# Designing a minibinder for a Devosia ABM domain-containing protein

The target is an ABM domain-containing protein from Devosia.

Target sequence: MILRQWSARIRTADEARYVAYIEETGAAHYAATDGNLGFQILTSAEADGISTITTLSWWTDLAAVKRFAGEDYQRAQYYPEDDAFLVERTEFVQHHLVRASAMGGVR

Starting binder sequence: NKGLSLEERAVIGIIELLEEKGISIEEVSHNEIYDYLYNVEGFTRKEIAKMFKNYKPIEKRVKEELQ

Folding the sequences together gives this model.
Amino acid sequence: MILRQWSARIRTADEARYVAYIEETGAAHYAATDGNLGFQILTSAEADGISTITTLSWWTDLAAVKRFAGEDYQRAQYYPEDDAFLVERTEFVQHHLVRASAMGGVR
Amino acid sequence: NKGLSLEERAVIGIIELLEEKGISIEEVSHNEIYDYLYNVEGFTRKEIAKMFKNYKPIEKRVKEELQ
């Protein structure tokens, strides 16, 4: 199982709006890809009105990640609308081999 | 126009264009389809999200029509 992790920096005031935007424009895209196991969108408020926003997505294997992102799967994909939110772009997306996991109910 | 929505016809058109170029839909990533719909066909990201919500049923139906 692979965890795909994208992170970027936004204004803290934009957290709710950008989370809603990402969910609205991207959630069905994850779900439509065979081998997607789910996703989460995270925010962490920092100093000076800046937040880190993170998307986590879980995939059965690297082939599933490539069905989603293509052969250049480590490079982040952006659209012009993202520029209204992003303080700083991240060029690369991290991929982790999941070695152990457990998750309880989500509220 | 066979009772298909605008979104369904757009997905069908993409699959047909890729096959005309000798590219199977199985050989192209979902990001590449998304990017084509956005940059070439001019759909909004919200419209494309609707297409992906029903993507699997549409893909199956289109493969049947192309055979």
């Amino acid at each position: 199982m692979i965890l795909r992790q994208w992170s970027a920096r936004i204004r803290t005031a934009d957290e709710a709006r950008y989370v809603a935007y990402i969910e609205e424009t991207g959630a069905a895209h994850y779900a439509a890809t065979d081998g997607n196991l789910g996703f989460q969108i995270l925010t962490s408020a920092e100093a000076d009105g800046i937040s880190t926003i993170t998307t986590l997505s879980w995939w059965t294997d690297l082939a599933a990640v490539k069905r989603f992102a293509g052969e250049d799967y480590q490079r982040a994909q952006y659209y012009p609308e993202d520029d209204a939110f992003l303080v700083e772009r991240t060029e690369f997306v991290q991929h982790h081999l999941v070695r152990a996991s457990a998750m309880g109910g989500v509220r | 126009n066979k009772g298909l929505s605008l979104e369904e016809r757009a997905v069908i058109g993409i699959i047909e264009l890729l096959e005309e170029k000798g590219i199977s839909i199985e050989e192209v990533s979902h990001n590449e389809i998304y990017d084509y719909l956005y940059n070439v066909e001019g759909f909004t990201r919200k419209e494309i999200a609707k297409m992906f919500k029903n993507y699997k049923p549409i893909e199956k139906r289109v493969k049947e029509e192309l055979q």

All structures and outcomes here are model predictions, and none has been checked by experiment.

## Glu19→Lys/Arg45→Tyr/Phe52→Arg

Problem: Binder Glu19 has no stable target contact. Arg45 packs against target Thr25, Tyr79 and Glu81 and forms a salt bridge with Asp82, while Phe52 rests on target Ala28, His29 and Ala32. What do these three mutations do?

Solution: The variant is predicted to bind much more weakly than the start, with no reliable docking position. Losing the salt bridge or placing a charge against two alanines could each contribute.

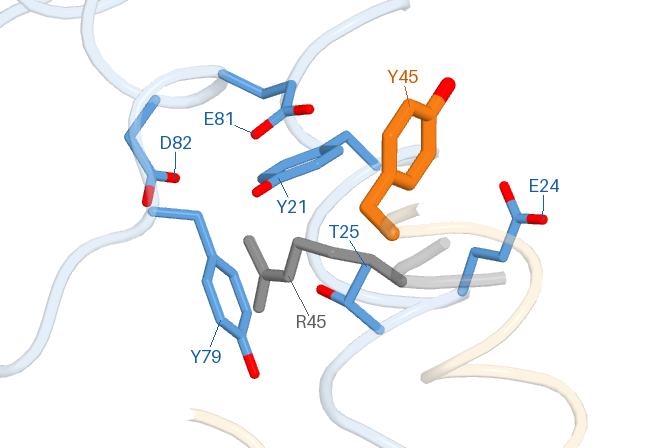
Arg45→Tyr near target Thr25, Tyr79, Glu81 and Asp82, with the old side chain gray, the new one orange and target residues blue. These views use one predicted model apiece and draw its polar contacts as dashes; some don't hold up in repeat predictions, and the text doesn't count them.

## Ser29→Asn/Tyr34→Lys/Lys56→Met

Problem: Binder Ser29 grazes the target from Lys66 to Gly70. Tyr34 packs on target His29 and Tyr79 and hydrogen-bonds to Thr25's backbone, while Lys56 touches target Ala32 and pairs with Asp34. How does this variant compare with the start?

Solution: It ranks far lower, and the model cannot place it with confidence. An aromatic ring and a salt bridge disappear together, so either loss may matter.

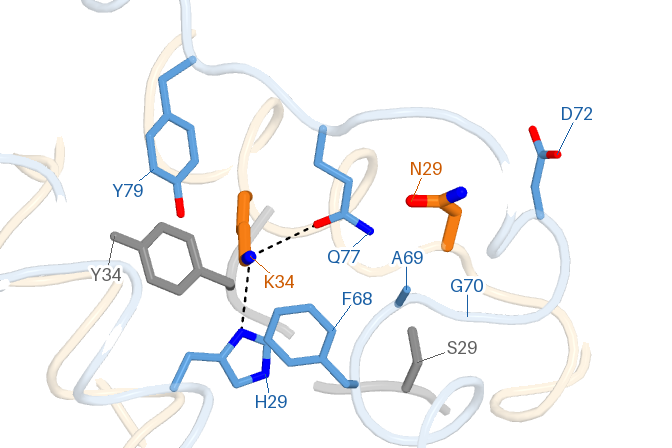
Tyr34→Lys and Ser29→Asn near target His29, Phe68, Ala69 and Tyr79.

## Tyr38→Asp

Problem: Binder Tyr38, in helix 2, lies against target Tyr79, Pro80 and Glu81 and hydrogen-bonds to Glu81. What happens with aspartate here?

Solution: Predicted binding falls sharply, and no convincing complex forms. Aspartate is probably too short to cover the tyrosine and proline, and its negative charge may repel Glu81.

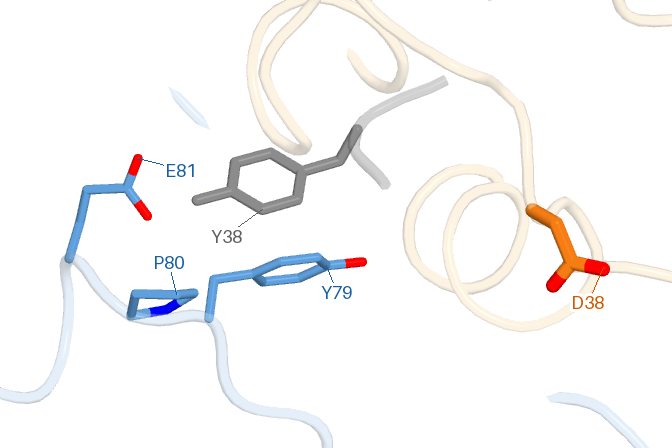
Tyr38→Asp overlaid on the earlier pose, beside target Tyr79, Pro80 and Glu81.

## Ala49→Leu

Problem: Binder Ala49, in helix 3, packs against target Thr25. What does a larger hydrophobic side chain do?

Solution: By the model, the variant is far less likely to bind, and its placement is uncertain. Leucine may be too bulky for the gap between the binder and target helices.

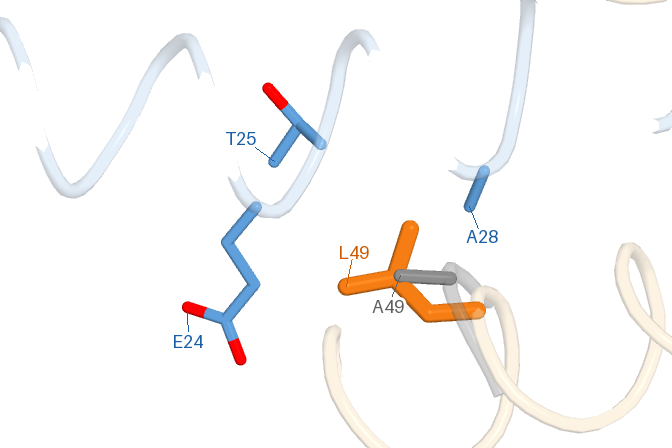
Ala49→Leu beside target Glu24, Thr25 and Ala28.

## Asn39→Phe/Arg45→His/Phe52→Tyr

Problem: The starting design is still the best so far. Its Asn39 has no stable target contact, Arg45 pairs with target Asp82, and Phe52 covers target Ala28, His29 and Ala32. How does this combination fare?

Solution: It is predicted to bind much more tightly and becomes the best design so far. Phe39 packs on target Tyr79 and Pro80. His45 keeps arginine's packing partners and trades the salt bridge for a hydrogen bond to Glu81, while Tyr52 covers the same patch as before.

Elsewhere, binder His30 shifts its packing from target Ala32 to His29 and loses a hydrogen bond to Thr33, and binder Tyr34 loses its bond to target Thr25. The added hydrophobic contact at 39 is a plausible source of the gain, but no variant isolates it.

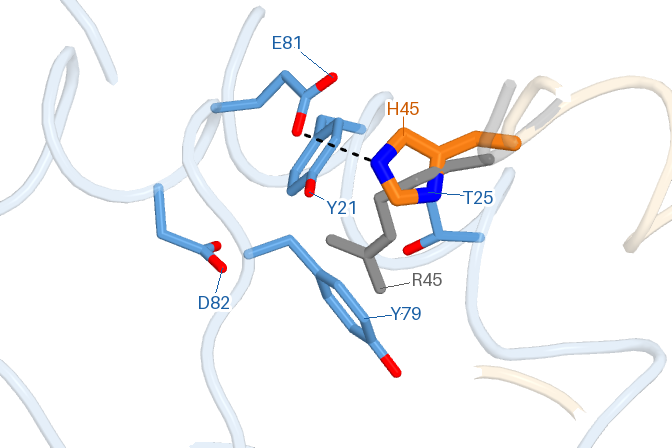
Arg45→His among target Thr25, Tyr79, Glu81 and Asp82.

## Ser29→Asp/His45→Trp/Tyr52→Thr

Problem: Binder Ser29 skims target Lys66 to Gly70. His45 packs on target Thr25, Tyr79 and Glu81 and hydrogen-bonds to Glu81, and Tyr52 covers target Ala28, His29 and Ala32. What follows from replacing all three?

Solution: The variant ranks far below the best design so far and lacks a dependable pose. Tryptophan may crowd position 45, or threonine may leave the alanine patch uncovered, though the effects cannot be separated.

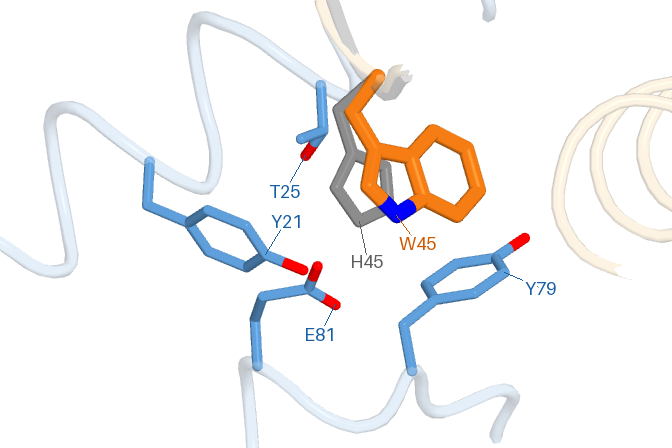
His45→Trp overlaid on the earlier pose, near target Thr25, Tyr79 and Glu81.

## Lys46→Arg

Problem: Binder Lys46, in helix 3, packs against target Glu24. Does the choice of positive side chain matter?

Solution: Predicted binding is about the same, so lysine stays. Arginine only brushes Glu24, and binder His30 loses its packing on target His29. The charge is preserved, and close contact here seems to count for little.

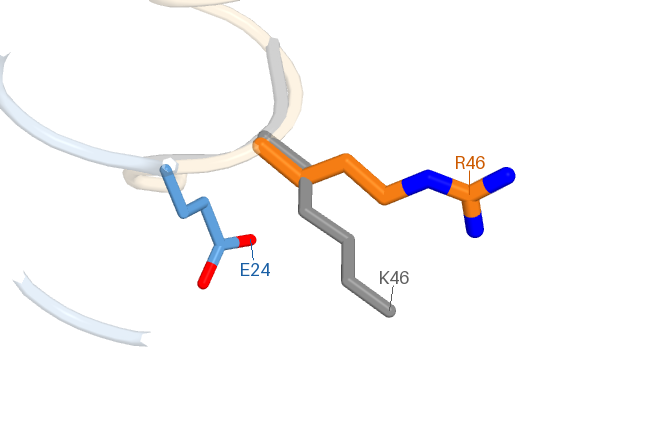
Lys46→Arg beside target Glu24.

## Ala49→Ser

Problem: In the best design so far, binder Ala49 makes only glancing contact with target Glu24 and Ala28. What does adding a hydroxyl do?

Solution: The mutation is predicted to boost binding and is carried forward. Binder Ser49 and His45 now pack on target Glu24, while Lys46 loses that contact and His30 loses a backbone hydrogen bond to target His29. Unlike leucine, serine is probably small enough to fit, and its polarity may suit the neighboring glutamate.

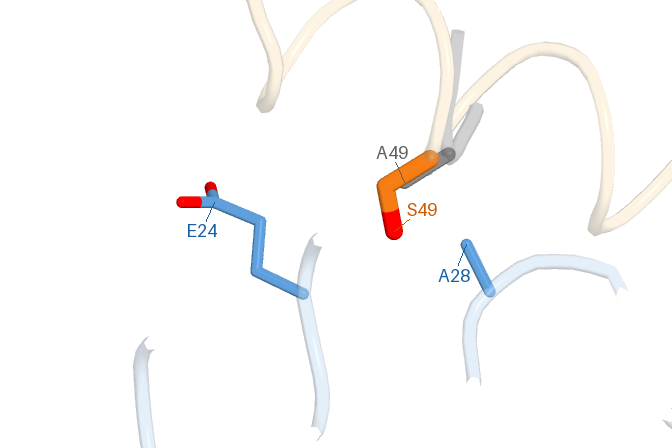
Ala49→Ser beside target Glu24 and Ala28.

## Glu7→Lys

Problem: Binder Glu7, in helix 1, has no lasting contact with the target. What does reversing its charge do?

Solution: The variant ranks far lower. Lys7 also stays clear of the target, while binder Lys46 and Lys56 gain packing on target Glu24 and Ala32, respectively. These contacts do not explain the drop.

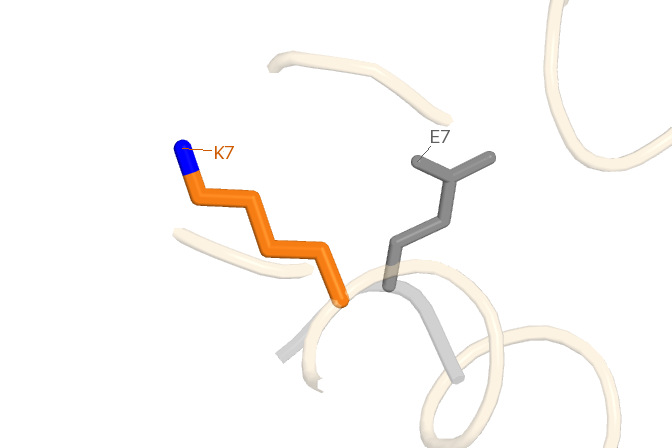
Glu7→Lys with the earlier binder overlaid on the new pose and no target residue close enough to draw.

## Ser29→Lys/Tyr38→Arg/Tyr52→Leu

Problem: Binder Ser29 lightly touches target Lys66 to Gly70. Tyr38 packs on target Tyr79 and Pro80 and hydrogen-bonds to Glu81, and Tyr52 lies over target Ala28, His29 and Ala32. What is the effect of this trio?

Solution: Binding is predicted to be far weaker, with no trustworthy docking arrangement. Arginine could in principle pair with Glu81, but two rings are removed and a lysine is added near target Lys66 and Arg67. Any of these might be responsible.

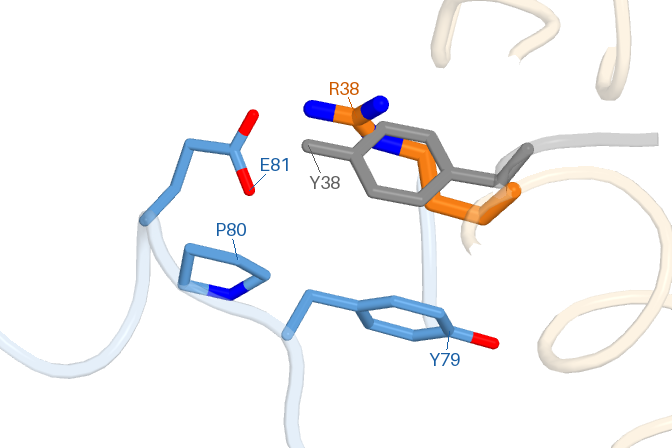
Tyr38→Arg overlaid on the earlier pose, beside target Tyr79, Pro80 and Glu81.

## Glu26→Asp

Problem: Binder Glu26 sits in a loop and makes no consistent target contact. What happens when it is shortened?

Solution: The ranking is essentially unchanged, and glutamate is kept. Asp26 also stays off the target, which probably explains the tolerance. Binder His45 and Ser49 lose their packing on target Glu24, and His30 loses a backbone bond to target Phe68, so those contacts may be individually minor.

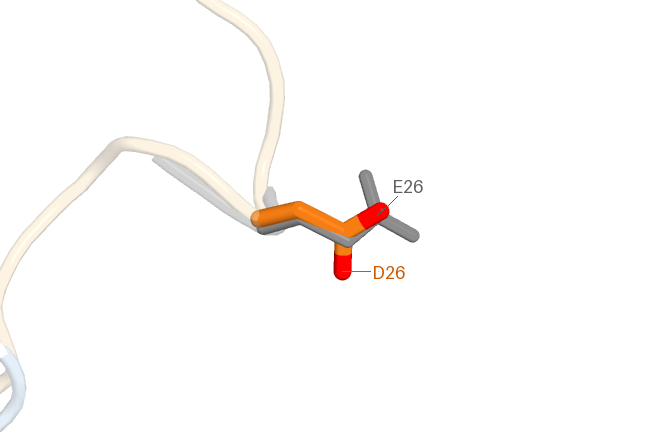
Glu26→Asp, with no target residue close enough to draw.

## Tyr34→Phe

Problem: Binder Tyr34, in helix 2, packs against target Thr25, His29 and Tyr79. What does removing its hydroxyl do?

Solution: This mutation is predicted to diminish binding greatly. Phe34 keeps His29 and Tyr79 but loses Thr25. Among other shifts, binder Asn31 and His30 lose hydrogen bonds to target His29 and Phe68, respectively, while His45 gains one to target Tyr21. Tyrosine's hydroxyl shows no hydrogen bond in the best design so far, so its value may lie in reaching Thr25 and seating the helix.

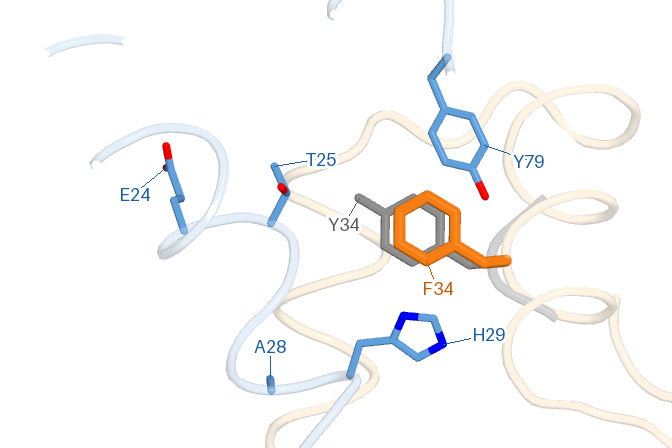
Tyr34→Phe among target Thr25, His29 and Tyr79.

## Tyr34→Thr

Problem: Threonine offers a hydroxyl on a short, branched side chain. How does it compare with binder Tyr34, which spans target Thr25, His29 and Tyr79?

Solution: The model rates this variant much less likely to bind. Thr34 reaches only His29. Despite some new packing elsewhere, binder Asn31 and His45 lose their hydrogen bonds to target His29 and Glu81, respectively. A hydroxyl apparently cannot substitute for tyrosine's full length and ring.

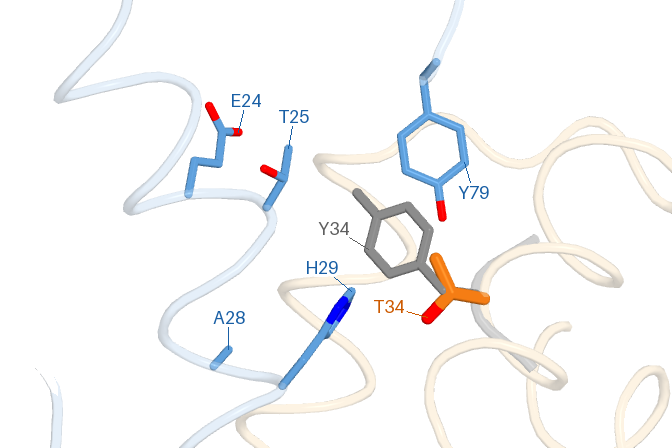
Tyr34→Thr near target Thr25, His29 and Tyr79.

## Asn31→Asp/Asp35→Ser/Tyr38→Leu

Problem: Binder Asn31 hydrogen-bonds to target His29, packs on Phe68 and Ala69, and forms a backbone bond with Phe68. Asp35 hydrogen-bonds to target Gln77 and Tyr79, while Tyr38 packs on target Tyr79 and Pro80 and bonds to Glu81. How do these helix 2 mutations fare?

Solution: Together they rank far lower. Asp31 keeps asparagine's contacts and adds a backbone hydrogen bond to His29, but Ser35 loses both bonds and Leu38 touches only Tyr79. The weakened hold on this target loop is a likely cause, although no mutation is tested alone.

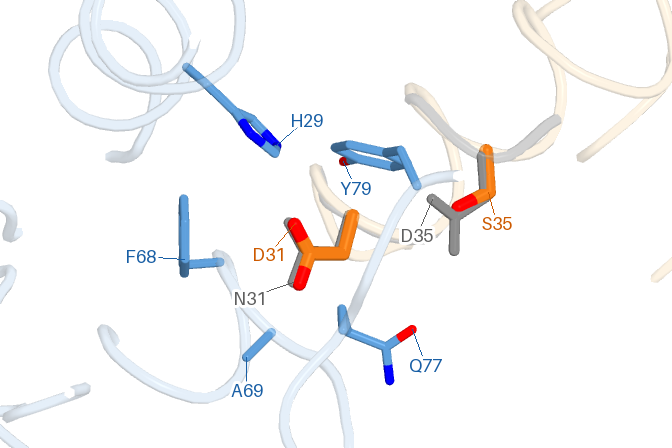
Asn31→Asp and Asp35→Ser near target His29, Phe68, Gln77 and Tyr79.

## Tyr34→Gly

Problem: Binder Tyr34 bridges target Thr25, His29 and Tyr79. What happens with no side chain here?

Solution: The variant is predicted to bind far more weakly, and the model finds no credible pose. Glycine probably leaves a cavity and may also loosen helix 2.

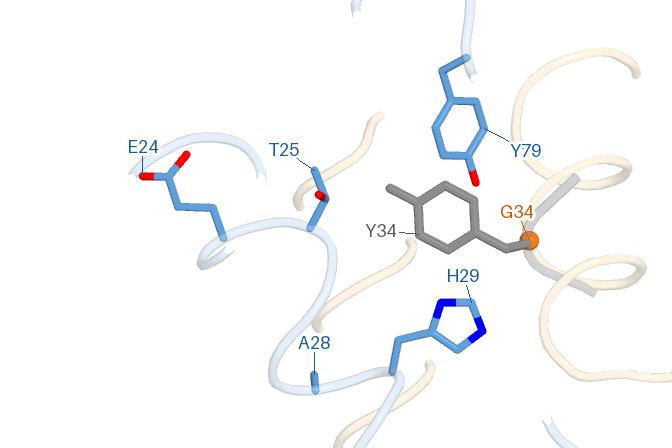
Tyr34→Gly near target Thr25, His29 and Tyr79.

## Asn31→Gln/Tyr34→Glu/Tyr52→Trp

Problem: Binder Asn31 engages target His29, Phe68 and Ala69. Tyr34 rests on target Thr25, His29 and Tyr79, and Tyr52 on target Ala28, His29 and Ala32. What comes of changing these three neighbors of target His29?

Solution: The variant ranks far lower and cannot be docked with confidence. Losing Tyr34 could be enough, given the single mutations there, so this says little about Gln31 or Trp52.

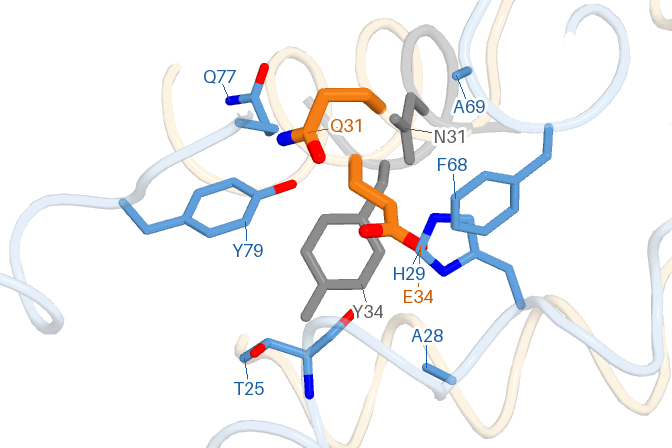
Asn31→Gln and Tyr34→Glu overlaid on the earlier pose, near target Thr25, His29, Phe68 and Tyr79.

## The final design

The best design overall carries Asn39→Phe/Arg45→His/Ala49→Ser/Phe52→Tyr. It is predicted to bind much more tightly than the start, with a confidently modelled interface.

Final binder sequence: NKGLSLEERAVIGIIELLEEKGISIEEVSHNEIYDYLYFVEGFTHKEISKMYKNYKPIEKRVKEELQ

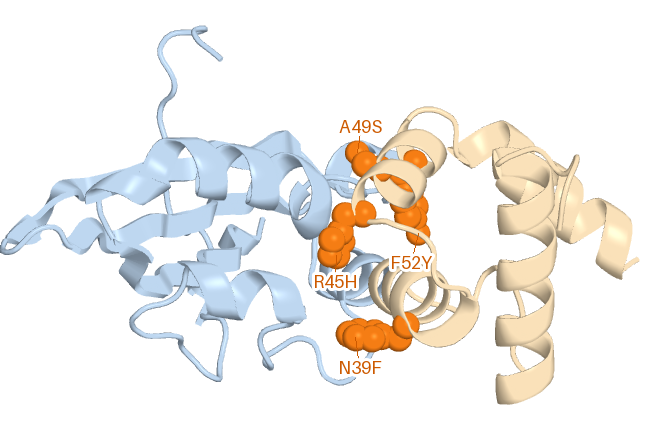
The final complex, with the target pale blue, the binder pale orange and side chains that differ from the start as orange spheres.

## What this target wants from a binder

The predictions favor a binder whose helix 2 gathers around target His29 and Tyr79. Binder position 34 calls for tyrosine, since even phenylalanine ranks far lower. Tyr38 and Phe39 cover target Tyr79 and Pro80, with Tyr38 also bonding to Glu81. Polar residues complete the hold: binder His30 and Asn31 pair with the target backbone at Arg67 and Phe68, and Asp35 bonds to target Gln77 and Tyr79.

On binder helix 3, the model favors a small polar residue at 49 and accepts lysine or arginine at 46. His45 bonds to target Glu81, and Tyr52 covers target Ala28, His29 and Ala32, although their support, like that for Phe39, comes from a combined variant.

The predictions argue against replacing binder Tyr34, putting aspartate at 38 or adding leucine's bulk at 49. They also disfavor Glu7→Lys, so even a position away from the interface may not be free to change.